Design of a minibinder against ribosomal protein S18-alanine N-acetyltransferase

Target, from Acidobacteriaceae (possibly one domain of the protein): MSWIIRRMTANDIDGVLALEQSIPEAPHWSRIDYEPCAVADESAPLQRAGFVAEDGGRLLGFAVGKIIAGVCELESIAVTLETRSQGIGRALLEAVKNWAVANEAVRMELEVRLSNARAVKLYERGGLLPEGRRQAYYQSPEEDALLMGAALARGGKLI

Starting binder, 63 residues: MVEIYGLKNRDYDVLRITIKEDNDLVEIYIFWWEKDGKLYIFFYRFRRRTRKSYEKEIVIDLR

The two are predicted to dock like this:
Amino acid sequence: MSWIIRRMTANDIDGVLALEQSIPEAPHWSRIDYEPCAVADESAPLQRAGFVAEDGGRLLGFAVGKIIAGVCELESIAVTLETRSQGIGRALLEAVKNWAVANEAVRMELEVRLSNARAVKLYERGGLLPEGRRQAYYQSPEEDALLMGAALARGGKLI
Amino acid sequence: MVEIYGLKNRDYDVLRITIKEDNDLVEIYIFWWEKDGKLYIFFYRFRRRTRKSYEKEIVIDLR
Repeated sequence: MSWIIRRMTANDIDGVLALEQSIPEAPHWSRIDYEPCAVADESAPLQRAGFVAEDGGRLLGFAVGKIIAGVCELESIAVTLETRSQGIGRALLEAVKNWAVANEAVRMELEVRLSNARAVKLYERGGLLPEGRRQAYYQSPEEDALLMGAALARGGKLI
Repeated sequence: MVEIYGLKNRDYDVLRITIKEDNDLVEIYIFWWEKDGKLYIFFYRFRRRTRKSYEKEIVIDLR
């Protein structure tokens, strides 16, 4: 494989925004949402980290996570359409998971559109299971959110 | 809905409050801990649908 996973830096944010805007199902976050993901601050009660998949400087995907009160939330993950099915999404999910374990999170959680079968399959293969729903959570179009989660065991494995 | 619970881990105590507000879900976290004669209070409010947040740290000298 020619791509690598690394921590997101401020220099990645323009590419991240462009990638997210090119994917119709993405949440379309703004720059201010991504800026904290490019800075490590392990002393705060609220922690964020971003990861990118790249090949020779070309951005192929990214993911961001947040840890608060022992719970890691996967807040966004995206992979370019032309590189999907190459394991990049799985590698990005594992990077966030490993970061969460290293920072003593005991759970991982996320929200996803019920209709996003590709993402749901990725998360299930990553060890997350459905845990609930939020009715009418998403807009344009209106749709429920599926809540998915897993416990994080000592040693970095999902249960 | 309002959900309130206390949590203690090695570095802080926390109070979490969840409020349904109009067309959004609001999560409020209040963290506090003592270090070197000071009380630290960290307030975090997060609006889930808009992804907007507010943070404030307050430090009180206990000496």

The site lay mainly on target strands and loops. In the starting complex, aromatic side chains from the binder's third and fourth strands covered target P45, L46, I68 and A69. Nearby binder arginines reached target E73, E75, E111 and the loop bearing Y137. All structures and effects on binding are computed, and none has been tested experimentally. Each variant was made from, and compared with, the best design so far, called the incumbent.

1. R51G. Binder R51, on the fifth strand, formed salt bridges with target E73 and E75. The variant's predicted affinity came out far behind the incumbent's. No reliable pose emerged. Glycine removed the positive charge facing an acidic patch and may also have loosened the strand.

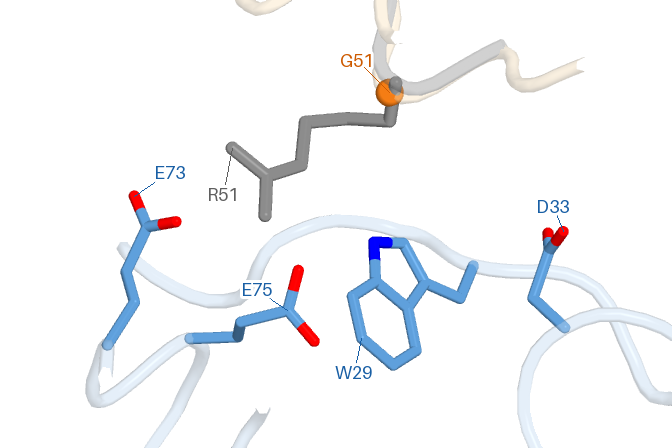
R51G near target W29, D33, E73 and E75, with the old side chain gray, the new one orange and target residues blue. Each close-up shows one of several predicted models, with close polar atoms joined by dashes; the text goes by what most predictions agree on, which may be fewer bonds.

2. R51K. This change replaced the same arginine, the partner of target E73 and E75. It was predicted to be roughly binding-neutral, and the incumbent stayed. Lysine paired with target E73 and E111 and rested against target W29, suggesting that either long, positive side chain could serve here.

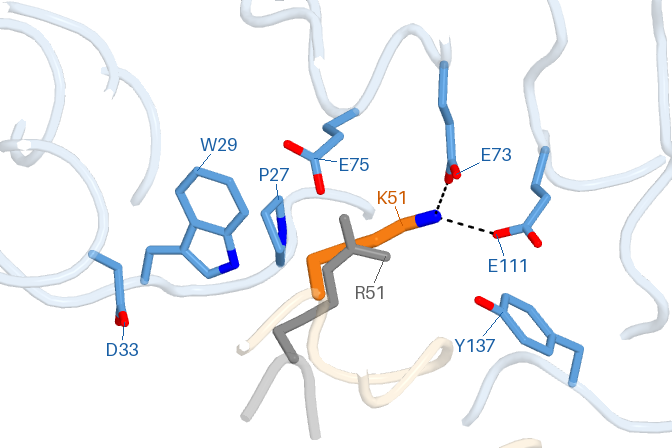
R51K with target P27, W29, D33, E73, E75, E111 and Y137.

3. R10E. Binder R10, in a loop, made a salt bridge with target E104. Under R10E, modelled binding was essentially unaffected, and arginine was retained. The glutamate found no lasting partner, so that salt bridge apparently contributed little at this stage.

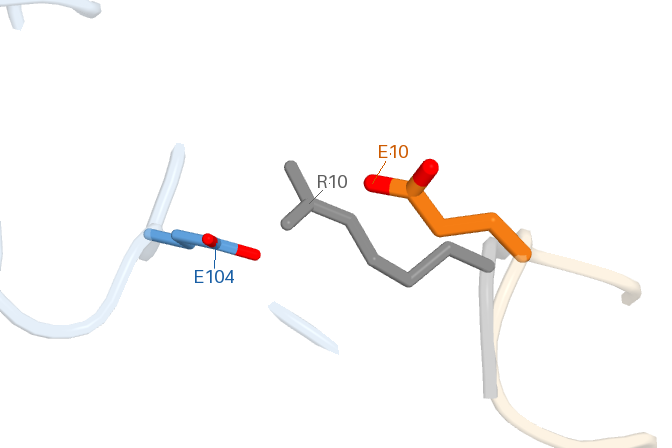
R10E beside target E104.

4. E55M. Binder E55, on the fifth strand, lay against target L46. The predicted effect of E55M was that binding got neither stronger nor weaker. Methionine, although a plausible partner for leucine, held no persistent contact with the target. The change was set aside.

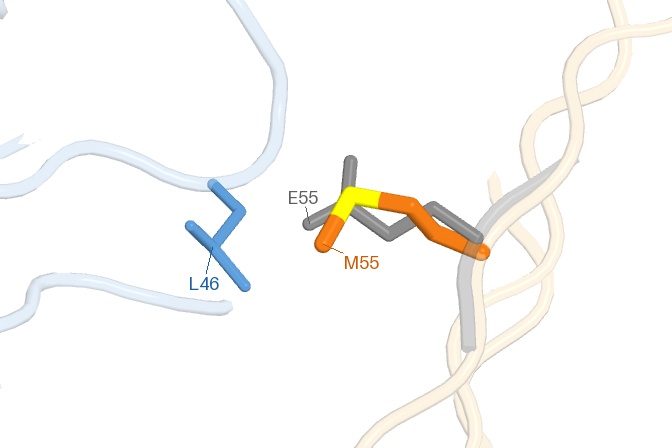
E55M beside target L46.

5. F42V. Binder F42, on the fourth strand, covered target P45 and L46. With F42V, the modelled complex seemed more loosely bound. Valine only grazed P45, and binder Y29 lost contact with target A69. New contacts by binder R48 and R51 evidently did not compensate. The shorter side chain probably could not fill the space over this nonpolar patch.

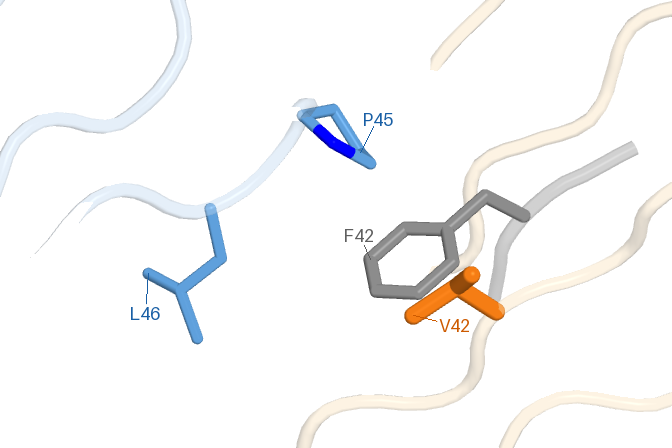
F42V with target P45 and L46.

6. R49W. Binder R49, in a loop, leaned on target Y137 and hydrogen-bonded to the backbone of A136 and Y137. R49W was predicted to make the design bind worse. The complex had no dependable pose, leaving the cause uncertain. The bulky indole may have fitted poorly against the target loop.

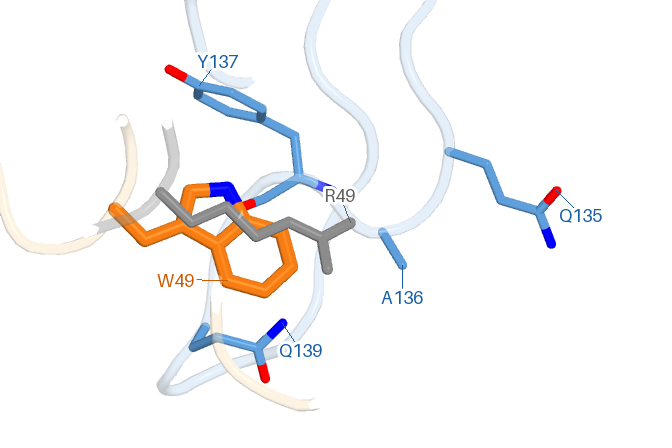
R49W with target Q135, A136, Y137 and Q139.

7. E55L. The glutamate lying against target L46 was changed to leucine. Predicted affinity came out about even, and the incumbent stood. Leucine made only marginal contact with L46. Together with the methionine result, this suggested a peripheral position where hydrophobicity added little.

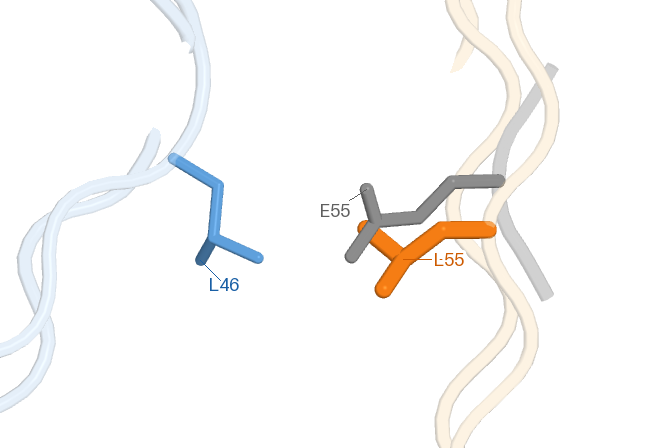
E55L beside target L46.

8. R49Y. Tyrosine replaced the arginine that touched target Y137 and the backbone at A136 and Y137. R49Y was a predicted gain for binding and became the incumbent. Y49 packed against target R134 and Y137 and hydrogen-bonded to the Q135 backbone. Binder R48 also settled against R134 and Y137, although binder R51 lost its salt bridges to target E73 and E75 in this model. Tyrosine probably offered a flat surface and a polar group in a shape that fitted better than tryptophan's.

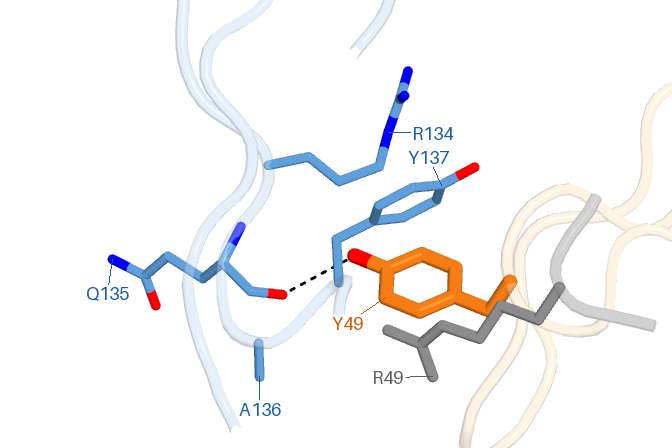
R49Y with target R134, Q135, A136 and Y137.

9. F46T. Binder F46, on the fourth strand, only brushed target K66. Under F46T, predicted binding was much worse. The variant could not be placed with confidence. So slight a contact does not explain the loss, and the ring may instead have supported the binder's fold or neighboring side chains.

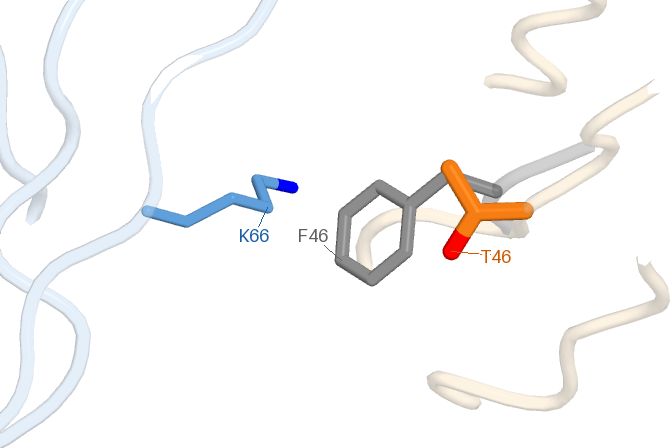
F46T near target K66, with the variant laid onto the earlier design's pose.

10. Y12R. Binder Y12, on the second strand, made glancing contact with target A69. Y12R was predicted to strengthen binding, and it joined R49Y in the incumbent. R12 hydrogen-bonded to the backbone of target S43. Binder N9 and F31 gained contact with A69, and binder R10 gained a hydrogen bond to target Q47. Arginine's reach, and the closer fit around it, plausibly accounted for the improvement.

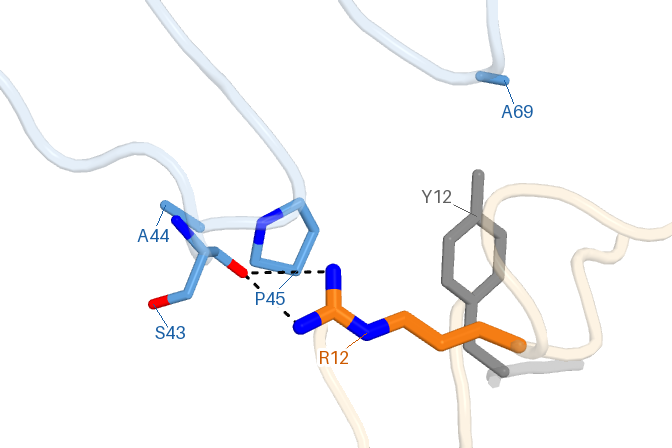
Y12R with target S43, A44, P45 and A69.

11. F46E. Glutamate replaced the phenylalanine at the fringe of target K66. With F46E, the modelled complex seemed far more loosely bound. E46 formed a salt bridge with K66 but also sat near the like charge of target E73, and binder R48 lost its packing against target R134 and Y137. Repulsion may have contributed, but neutral threonine had also fared badly, pointing to loss of the ring as the shared cause.

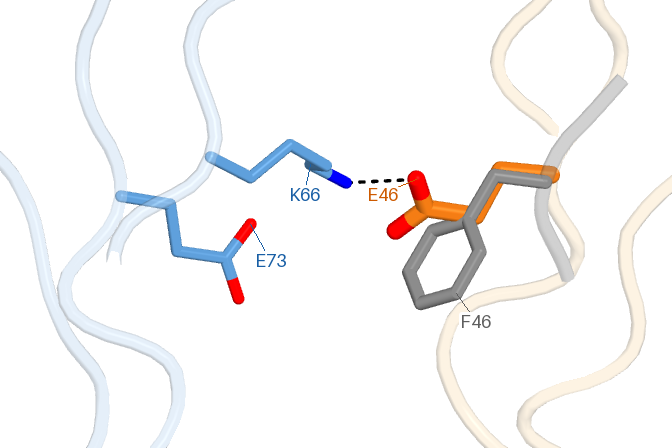
F46E with target K66 and E73.

12. R48Q. Binder R48, in a loop, paired with target E73 and E111 despite the nearby positive charges of target K66 and R134. It also packed against R134 and Y137, and made a backbone hydrogen bond with Y137. R48Q was predicted to make the design bind much worse. Glutamine kept the backbone bond, and both touched and hydrogen-bonded to R134, but the salt bridges were gone. Their attraction apparently outweighed the local repulsion.

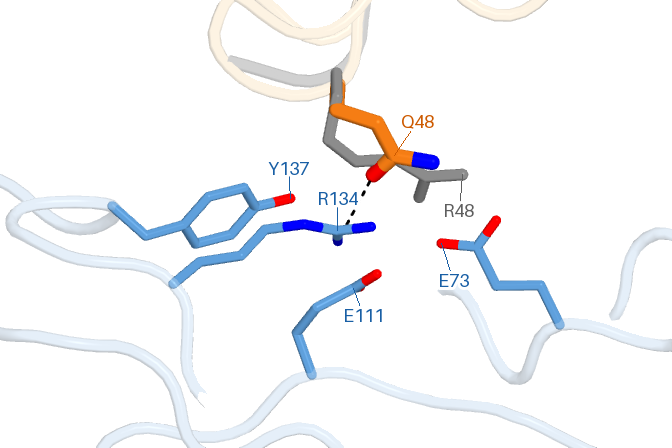
Binder R48Q with target E73, E111, R134 and Y137.

13. Y29P. Binder Y29, on the third strand, rested on target I68 and A69. The variant's computed affinity fell far behind the incumbent's. No trustworthy pose was found. Proline removed the aromatic ring and, lacking a backbone NH, probably disrupted the sheet, so packing and folding effects could not be separated.

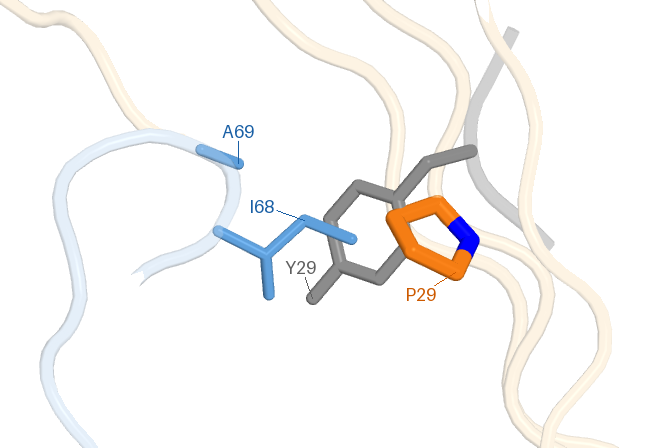
Binder Y29P with target I68 and A69.

14. R10H. By now binder R10 hydrogen-bonded to target Q47 and the E42 backbone, besides packing and pairing with E104. R10H was a predicted loss for binding. Histidine still touched and hydrogen-bonded to E104 but no longer engaged E42 or Q47. R10E had been tolerated before that wider network formed, so arginine's value here may have depended on the intervening changes.

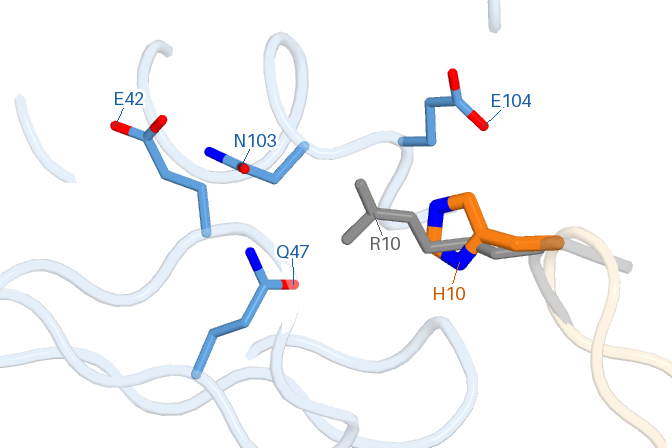
R10H with target E42, Q47, N103 and E104.

15. Y49N. Binder Y49 lay against target R134 and Y137 and bonded to the Q135 backbone. Under Y49N, modelled binding was worse. Asparagine kept no stable contact with the target. It was probably too short to reach a loop that both arginine and tyrosine had engaged.

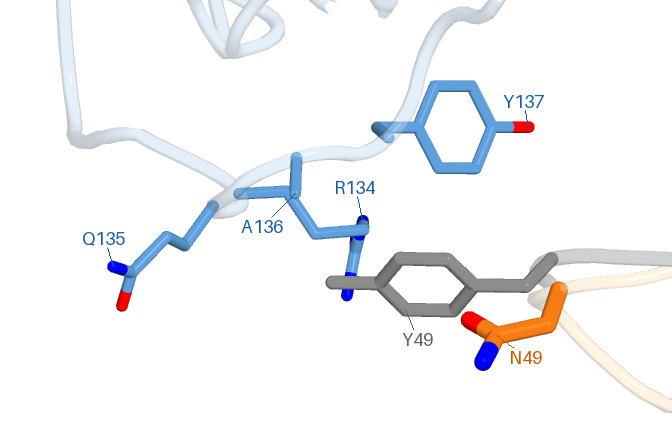
Y49N with target R134, Q135, A136 and Y137.

16. R51K. In the current incumbent, binder R51 again paired with target E73 and E75, and also reached E111 and hydrogen-bonded to Y137. The expected effect of R51K was binding neither stronger nor weaker, so arginine stayed. Lysine kept the E111 salt bridge and the Y137 hydrogen bond, and packed against Y137. As before, positive charge seemed to matter more than the exact partner.

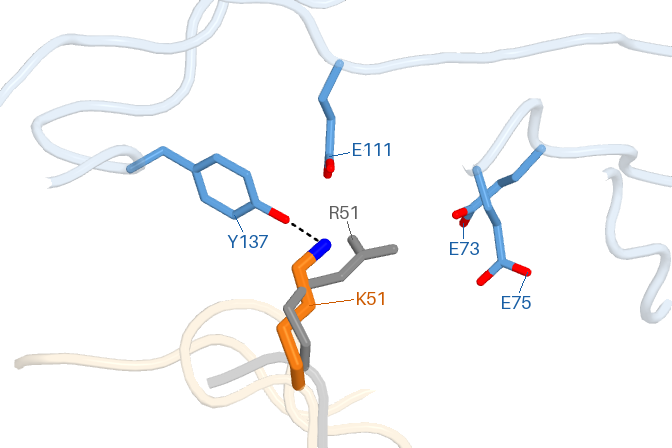
R51K with target E73, E75, E111 and Y137.

17. S53E. Binder S53, on the fifth strand, had no consistent contact with the target. With S53E, the modelled complex seemed more tightly bound, and the change was carried forward. E53 formed a salt bridge with the target's R48, while binder R51 gave up its link to target E111. The longer, acidic side chain probably helped by reaching a charge that serine had left unused.

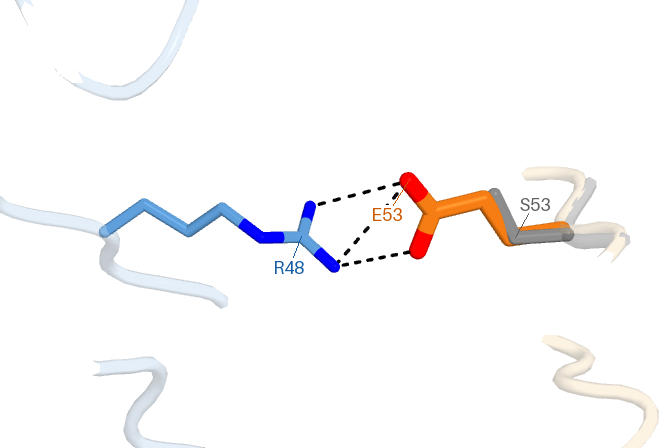
S53E beside the target's R48.

18. L25V. Binder L25, on the third strand, scarcely met target R134. L25V was predicted to make the design bind no differently, and it was not adopted. Valine had no regular contact with the target, suggesting that the original contact was dispensable.

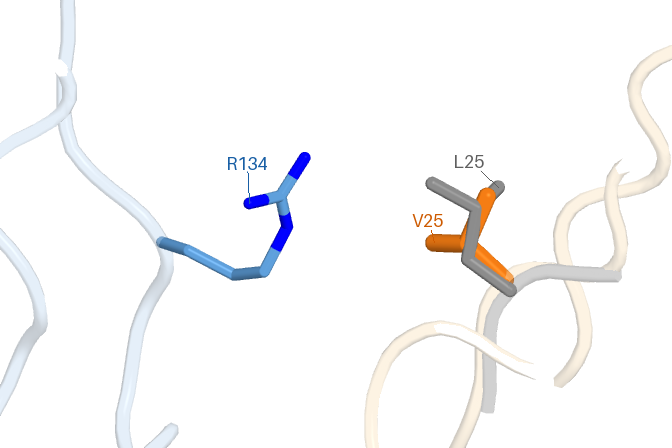
L25V beside target R134.

The best design overall carried Y12R+R49Y+S53E. It was predicted to bind far better than the starting design, and its interface was modelled with confidence.

Final binder: MVEIYGLKNRDRDVLRITIKEDNDLVEIYIFWWEKDGKLYIFFYRFRRYTRKEYEKEIVIDLR

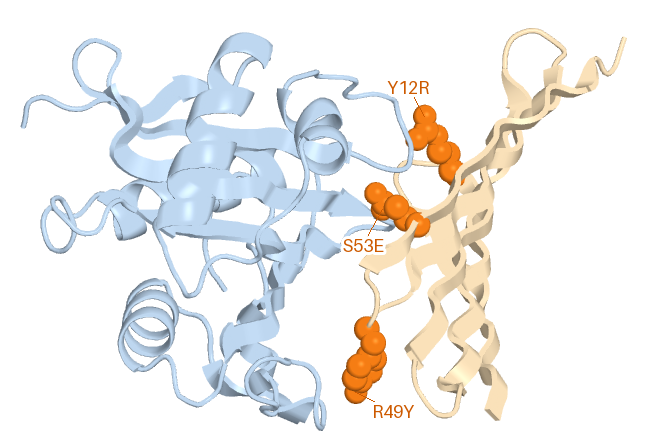
The whole final complex, with the target pale blue, the binder pale orange and side chains that differ from the start as orange spheres.

The predictions favored a binder that covered target P45, L46, I68 and A69 with aromatic side chains. Binder Y29, F31, W33, F42 and Y44 did this, although only positions 29 and 42 were varied. Binder F46 also seemed necessary, despite its slight contact.

Around that patch, the models favored complementary charge: arginine at binder 48 and arginine or lysine at 51 for target E73, E75 and E111, and glutamate at 53 for the target's R48. Tyrosine was the best residue tried at binder 49, against target R134 to Y137. In the later designs, arginines at binder 10 and 12 suited target E42, S43, Q47 and E104.

The predictions argued against removing the positive charge at binder 48 or 51, replacing the rings at 42 or 46 with smaller side chains, and putting proline or glycine at the strand positions tried. Tryptophan or asparagine at 49 and histidine at 10 were also disfavored. Hydrophobic changes at binder 25 and 55 offered no predicted benefit.